Scientist: The target is a C40 family peptidase from Halorhodospira halochloris.

Target sequence: MNSIRAAATSVILLLVSGTGCVIDSSNGEARIYVQEPLDEDEKEQLIREAQDLLGVPYEWGGDTRAGMDCSGMIQYIYRQMGHGRFLNDGQIVDEIAAYDLYHHNTIARDSLEEIERGDWIFFDEEGEGKINHNAIFDEVDDQGRVWVYDAYSEWSQVVHRFVKDFEDKNPIYGEPLKTVPAE

Starting minibinder: MRYTEEHEEELLEIAEEYRELSEDREDLDEEYEDFLEDFLEYYAEEVVKDESDEERERLVRQVRNRIQGAHDEYDDPDDFFDAMERLIRLLK

A model of the two together, with the target as the first chain:
Amino acid sequence: MNSIRAAATSVILLLVSGTGCVIDSSNGEARIYVQEPLDEDEKEQLIREAQDLLGVPYEWGGDTRAGMDCSGMIQYIYRQMGHGRFLNDGQIVDEIAAYDLYHHNTIARDSLEEIERGDWIFFDEEGEGKINHNAIFDEVDDQGRVWVYDAYSEWSQVVHRFVKDFEDKNPIYGEPLKTVPAE
Amino acid sequence: MRYTEEHEEELLEIAEEYRELSEDREDLDEEYEDFLEDFLEYYAEEVVKDESDEERERLVRQVRNRIQGAHDEYDDPDDFFDAMERLIRLLK
Repeated sequence: MNSIRAAATSVILLLVSGTGCVIDSSNGEARIYVQEPLDEDEKEQLIREAQDLLGVPYEWGGDTRAGMDCSGMIQYIYRQMGHGRFLNDGQIVDEIAAYDLYHHNTIARDSLEEIERGDWIFFDEEGEGKINHNAIFDEVDDQGRVWVYDAYSEWSQVVHRFVKDFEDKNPIYGEPLKTVPAE
Repeated sequence: MRYTEEHEEELLEIAEEYRELSEDREDLDEEYEDFLEDFLEYYAEEVVKDESDEERERLVRQVRNRIQGAHDEYDDPDDFFDAMERLIRLLK
């Protein structure tokens, strides 16, 4: 008779010849996604988008110009770049927290010297393996201060700042991935 | 409204005047409110003057909050003024 058909979210992880592919069927048609690093032009755009957001209020759970949190800032910027999808534990999603942004959408790097402007710094402030903040890396200045763009709750807005007591915040480094339809 | 080199230079001069006063007193707090008022008045009247009243008030509040955040965060005057310089160079 009448069946209630919720749009089934079905993600099948498909590995093809050393390439990770993700199949998303959430809209009733299977779509294949792949992850690729941001290129140099995209990292430059990410920085320009972050600069455009300076002063936007901080809002936990937000991802718009009315208010955003640290990972919501990335969600917003990615939408402006045309990359509004993320991977989370084998599923294609539109919203993602800092922890899953690192674990599923980042190429891990071992040190600050291995990242460049537009790459990401995550923070595990309690040292318990739980990432609780993310920022966009800008530069290390000639005094050794690490400058970032982030939606920062302590200042209640998106800011450009250097991180006080940087090493005490257990920084973790990585390069951004985008999740795009396979062509 | 376009942010010009003249706008940037004037705002840098306002911050430099405050820097000189704070160095004479070795205290960021003494003249801060006067500095903040001068800075925001110039920004409102010259940088964002062509915006609607609502948008101008929003932009001024955002800049006020950015300056206040830096003032609250950075105890070392050199850190505060370096942050102010970057703030000024990134205004729109």

Colleague: All structures and outcomes here are computed rather than measured, with each effect judged by comparing predicted interfaces.

Scientist: What does R66N, in the binder's third helix, do in the first round?

Colleague: It is predicted to boost binding and becomes the current lead. Arg66 rested against the target's Leu54, whereas Asn66 only grazes Trp155, Gln157 and Val159. The binder's Gln62, Gly69 and Glu73 gain hydrogen bonds, so the shorter side chain may let the helix settle better.

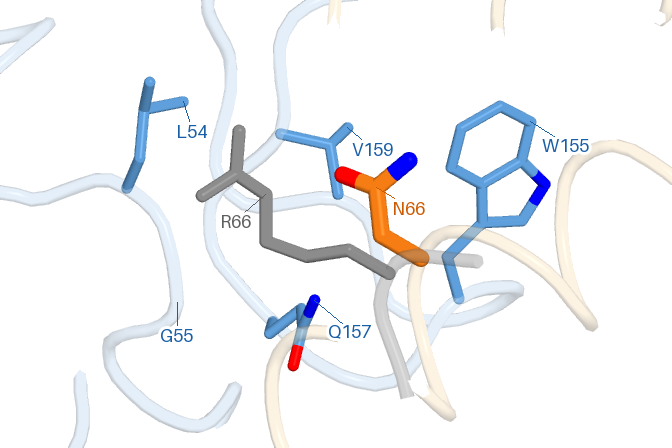
R66N, with the old side chain gray, the new one orange, and target residues including Leu54, Trp155 and Gln157 blue. Each close-up shows one of several predicted models, with close polar atoms joined by dashes; the text follows the consensus of the predictions, so the two can differ.

Scientist: What about A70L, one turn along that helix?

Colleague: The design is far less likely to bind, by the model. Both side chains touch the target's Trp155, but with leucine the binder's Gln62 and Gly69 lose hydrogen bonds. Its branched shape may nudge the helix out of position.

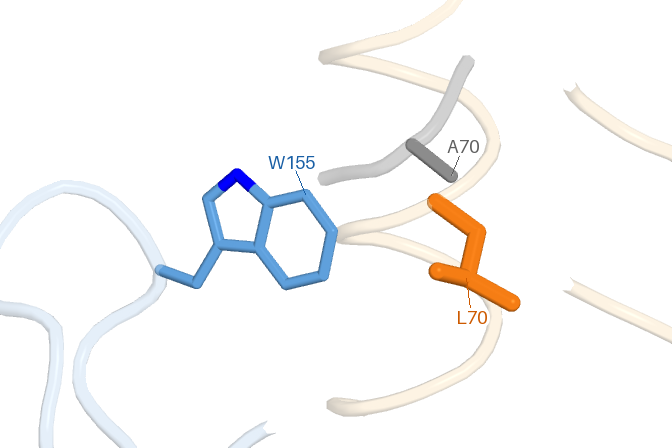
A70L beside the target's Trp155.

Scientist: And G69Y, next door?

Colleague: That makes a far poorer predicted binder. Gly69 hydrogen-bonds through its backbone to the target's Trp155, and such a close approach may leave no room for a ring. The tyrosine variant cannot be placed reliably, so its contacts are unknown.

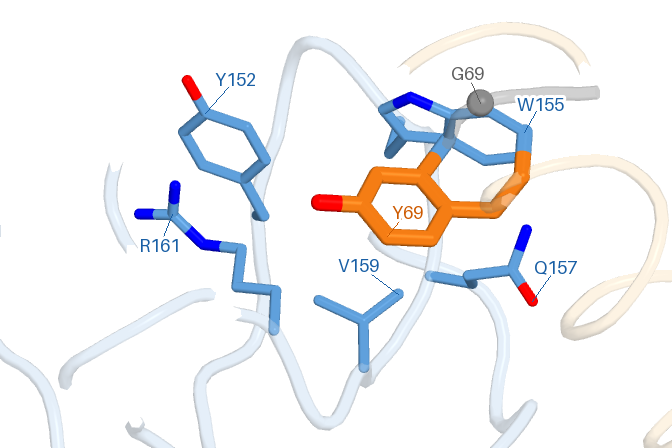
G69Y with the target's Tyr152, Trp155 and Gln157.

Scientist: How does N66Q compare with the current lead?

Colleague: It is predicted to diminish binding, so Asn66 stays. Glutamine carries the same amide one carbon farther out and leans on the target's Gln157. The hydrogen bonds that arrived with Asn66 disappear, suggesting that length matters here.

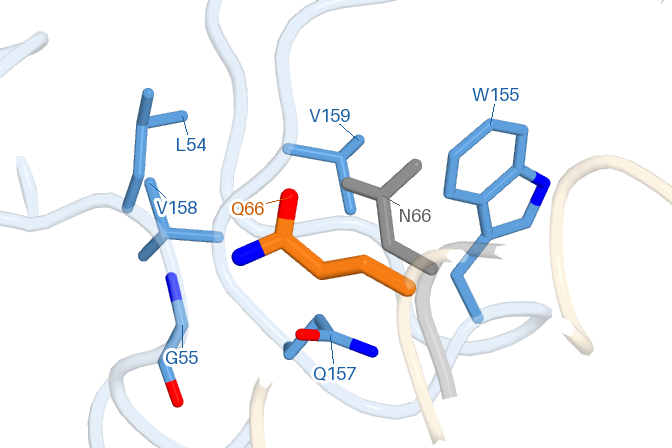
N66Q among the target's Trp155, Gln157 and Val159.

Scientist: What happens with Y74W, in a loop, together with D79Y, in helix 4?

Colleague: Predicted binding falls sharply. Tyr74 lay against the target's Trp155 and Phe162 and hydrogen-bonded to the Phe162 backbone, while Asp79 formed a salt bridge with the target's Arg145. The edits remove that hydroxyl and that charge, but no dependable pose emerges, and neither can be blamed alone.

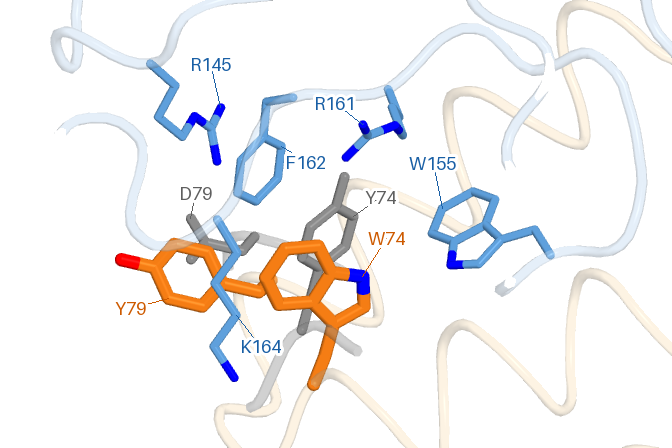
Y74W and D79Y with the target's Arg145, Trp155 and Phe162.

Scientist: Back in helix 3, what does A70N do?

Colleague: It gives a much poorer predicted binder. Asparagine still meets the target's Trp155, but the binder loses hydrogen bonds from Gln62 to Gly55 and Gln157, and from Glu73 to Tyr152. Like leucine, it branches near the backbone, so shape may matter more than polarity.

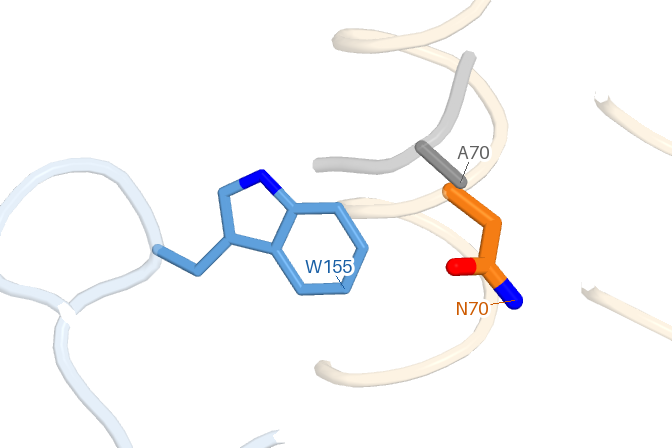
A70N next to the target's Trp155.

Scientist: And reversing a charge on that helix with E73K?

Colleague: By the model, binding becomes much less likely. Glu73 hydrogen-bonded to the target's Tyr152 and Trp155, and through its backbone to Lys164. Lysine stays against Trp155 but bonds to the target's Glu154 backbone instead. The binder's Arg58 also ends up near the target's Arg65, where like charges may repel.

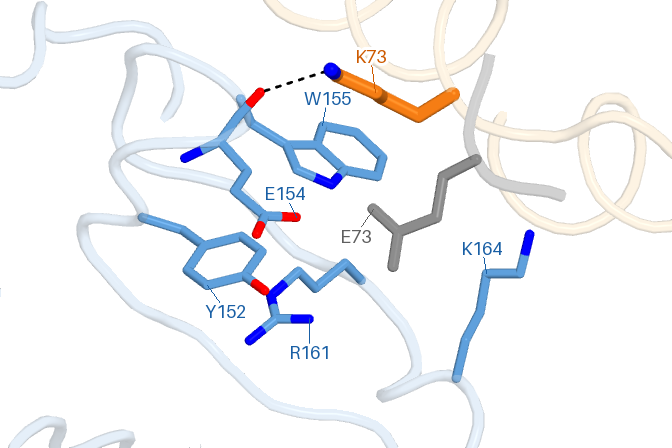
E73K with the target's Tyr152, Glu154, Trp155 and Lys164.

Scientist: What comes of L90F, in helix 4?

Colleague: Predicted binding is about the same, and Leu90 is kept. Leucine sat against the target's Leu54 and His160, while phenylalanine just brushes Gln51. New contacts elsewhere, including a salt bridge from the binder's Glu73 to the target's Arg161, may offset the loss.

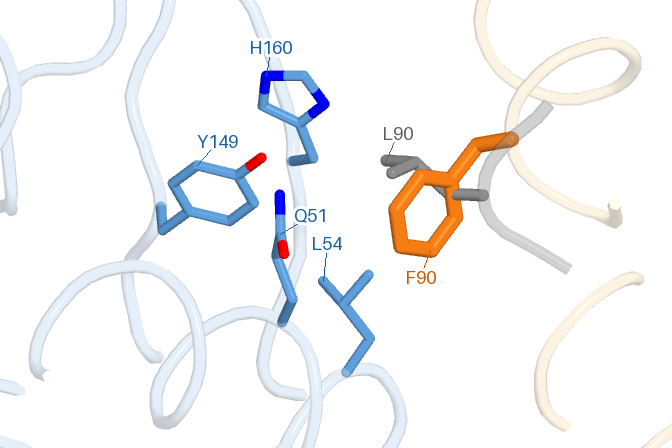
L90F near the target's Gln51, Leu54 and His160.

Scientist: How does the round with E73H go?

Colleague: It is predicted to diminish binding greatly. Like lysine, histidine keeps touching the target's Trp155 but trades glutamate's hydrogen bonds for bonding to the Glu154 backbone. The binder's Gly69 again loses its bond to Trp155. Both results suggest that the carboxylate helps hold this helix in place.

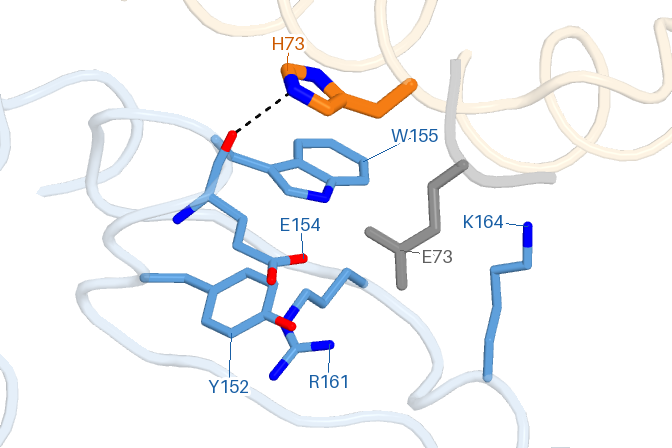
E73H with the target's Tyr152, Glu154 and Trp155.

Scientist: What about A83N, in helix 4?

Colleague: This is a better predicted binder and becomes the current lead. Alanine hardly reached the target's Trp147. Asparagine rests on the target's Trp155 and hydrogen-bonds to the His160 backbone, and the binder's Arg86 also gains a bond to His160. An amide plausibly suits the available backbone groups of that target strand.

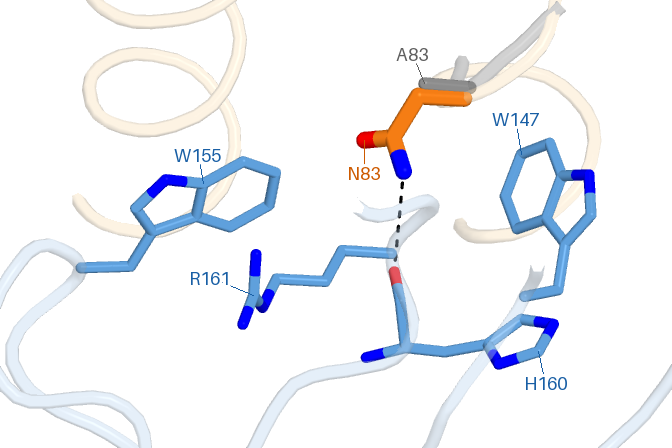
A83N among the target's Trp147, Trp155 and His160.

Scientist: And E31N in helix 2, combined with Q62A in helix 3?

Colleague: Together they make binding more likely, by the model, and both join the current lead. Binder position 31 has no lasting target contact before or after. Ala62 keeps glutamine's contact with the target's Gly55 and its backbone hydrogen bond to Gln157, so neither needs a long side chain. The binder's Asn65 gains a bond to Gln157, but the credit cannot be divided between the edits.

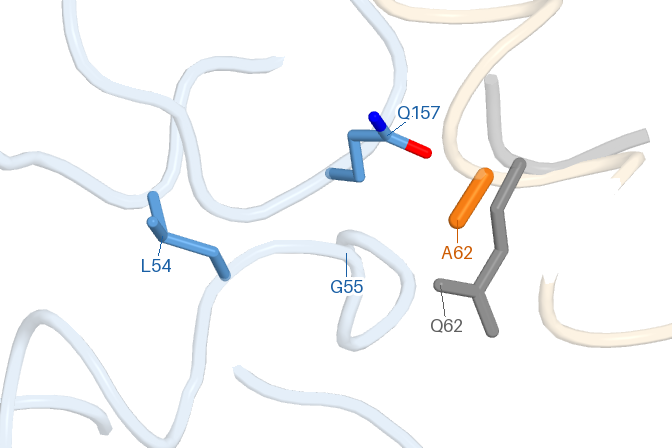
Q62A beside the target's Leu54, Gly55 and Gln157.

Scientist: What does D82G do in helix 4?

Colleague: It leaves predicted binding essentially unchanged and is not carried forward. Aspartate's salt bridge with the target's Arg145 goes, and glycine only skims Trp147. The bridge may be dispensable, or a restored hydrogen bond from the binder's Glu73 to the target's Tyr152 may compensate.

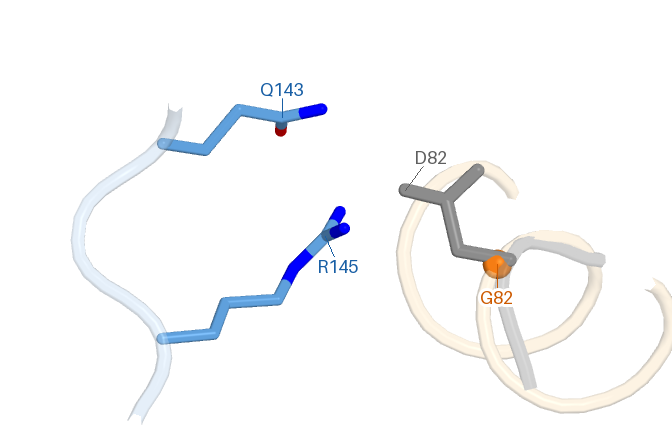
D82G with the target's Gln143 and Arg145.

Scientist: How about N65I with A70M, both in helix 3?

Colleague: The design is about as likely to bind, by the model, so the current lead stands. Ile65 replaces a hydrogen bond to the target's Gln157 with packing, and Met70 lies on Trp155 as alanine did. Flexible, unbranched methionine may fit where leucine and asparagine did not, although the accompanying edit and the newer lead cloud that comparison.

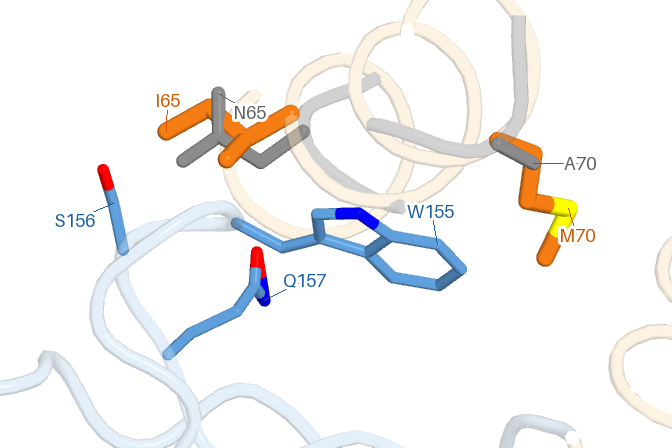
N65I and A70M with the target's Trp155, Ser156 and Gln157.

Scientist: What happens with D82S?

Colleague: There is no real change in predicted binding, and Asp82 stays. Serine makes only glancing contact with the target's Arg145 and Trp147, while the binder's Asp78 picks up a salt bridge to Arg145. As with glycine, the binder's Glu73 regains its bond to Tyr152, and the charge at position 82 looks replaceable.

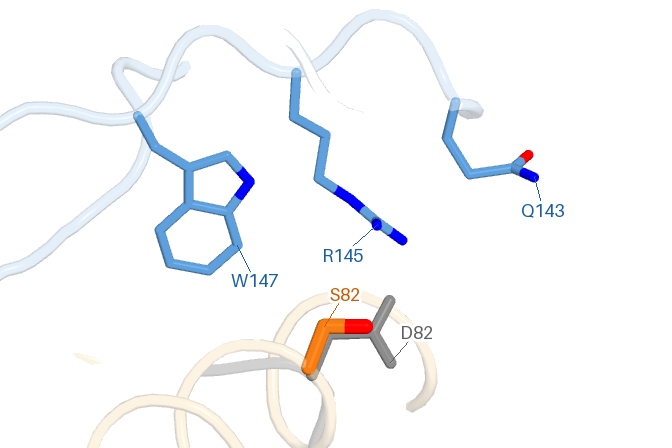
D82S near the target's Gln143, Arg145 and Trp147.

Scientist: And N65V together with K92M, at the binder's tail?

Colleague: It is neither a better nor a poorer predicted binder, and neither edit is kept. Valine sits against the target's Gln157 instead of hydrogen-bonding to it, much as isoleucine did. Lys92 scarcely reached the target's Gln51, and methionine finds no steady partner, so there was probably little to lose there.

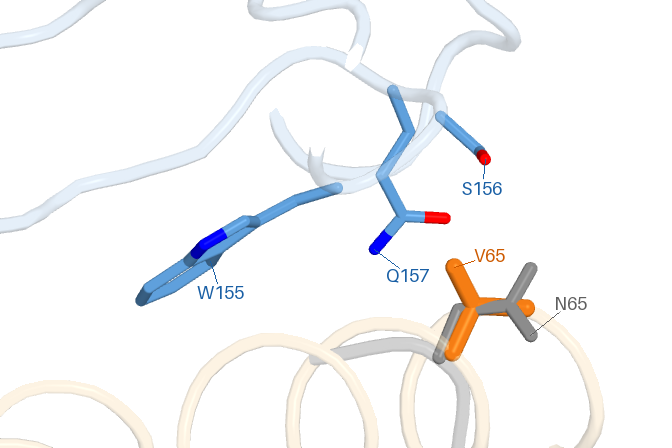
N65V beside the target's Trp155, Ser156 and Gln157.

Scientist: What does N83A, which restores the starting residue, do?

Colleague: Predicted binding holds about level, and the current lead keeps Asn83. Alanine gives up the contact with the target's Trp155 and the bond to the His160 backbone, leaving a faint touch on Trp147. The contacts don't explain why asparagine helped earlier yet seems dispensable now.

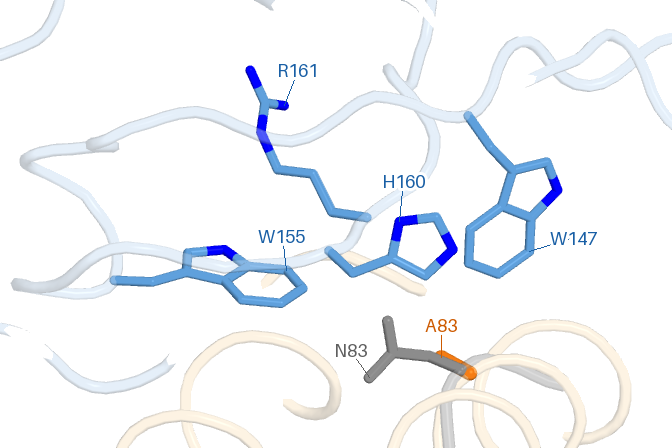
N83A among the target's Trp147, Trp155 and His160.

Scientist: How does N66Y with A70W fare in helix 3?

Colleague: The pair is predicted to diminish binding severely. Asn66 rested only on the target's Trp155, whereas tyrosine spreads over Leu54, Gly55, Gln157 and Val159 and bonds to the His160 backbone. Trp70 keeps alanine's contact with Trp155. However, the binder's Ala62 and Asn65 lose their bonds to Gln157, so one or both rings may be levering the helix away.

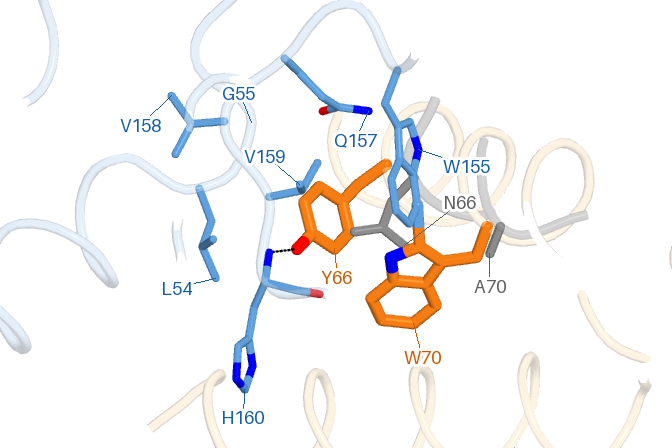
N66Y and A70W with the target's Leu54, Trp155, Gln157 and His160.

Scientist: Which design is best overall?

Colleague: The one carrying R66N, A83N, E31N and Q62A. It is a far better predicted binder than the start, and its interface is modelled with confidence.

Final sequence: MRYTEEHEEELLEIAEEYRELSEDREDLDENYEDFLEDFLEYYAEEVVKDESDEERERLVRAVRNNIQGAHDEYDDPDDFFDNMERLIRLLK

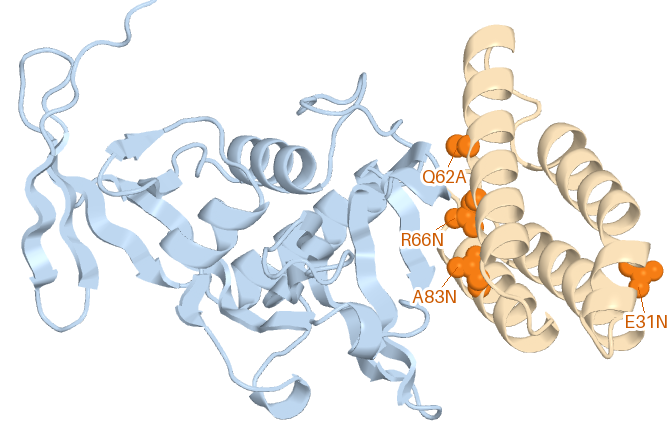
The final complex, with the target pale blue, the binder pale orange and side chains that differ from the start as orange spheres.

Scientist: So what does this target want from a binder?

Colleague: The predictions favor a close fit of helix 3 against the target's Trp155 and Gln157. On the binder, that means a short amide at 66, glycine at 69, alanine at 70 and glutamate at 73, which in the final model bonds to the target's Trp155 and pairs with Arg161. Alanine suffices at 62. Within paired edits, isoleucine or valine at 65 and methionine at 70 are tolerated.

Beyond that helix, they favor keeping Tyr74 and Asp79, tested only together, against the target's Phe162 and Arg145. The binder's Arg86 forms salt bridges with the target's Asp138 and Glu139, though no edit tests it. Asn83 offers a hydrogen bond to the target's backbone, with a benefit that may depend on context, and binder positions 82 and 90 are more forgiving.

The predictions argue against tyrosine at 69, leucine or asparagine at 70, arginine or glutamine at 66, large rings at 66 and 70 together, and lysine or histidine at 73. Extra contact from one side chain seems a poor trade when it disturbs the hydrogen bonds along the rest of the helix.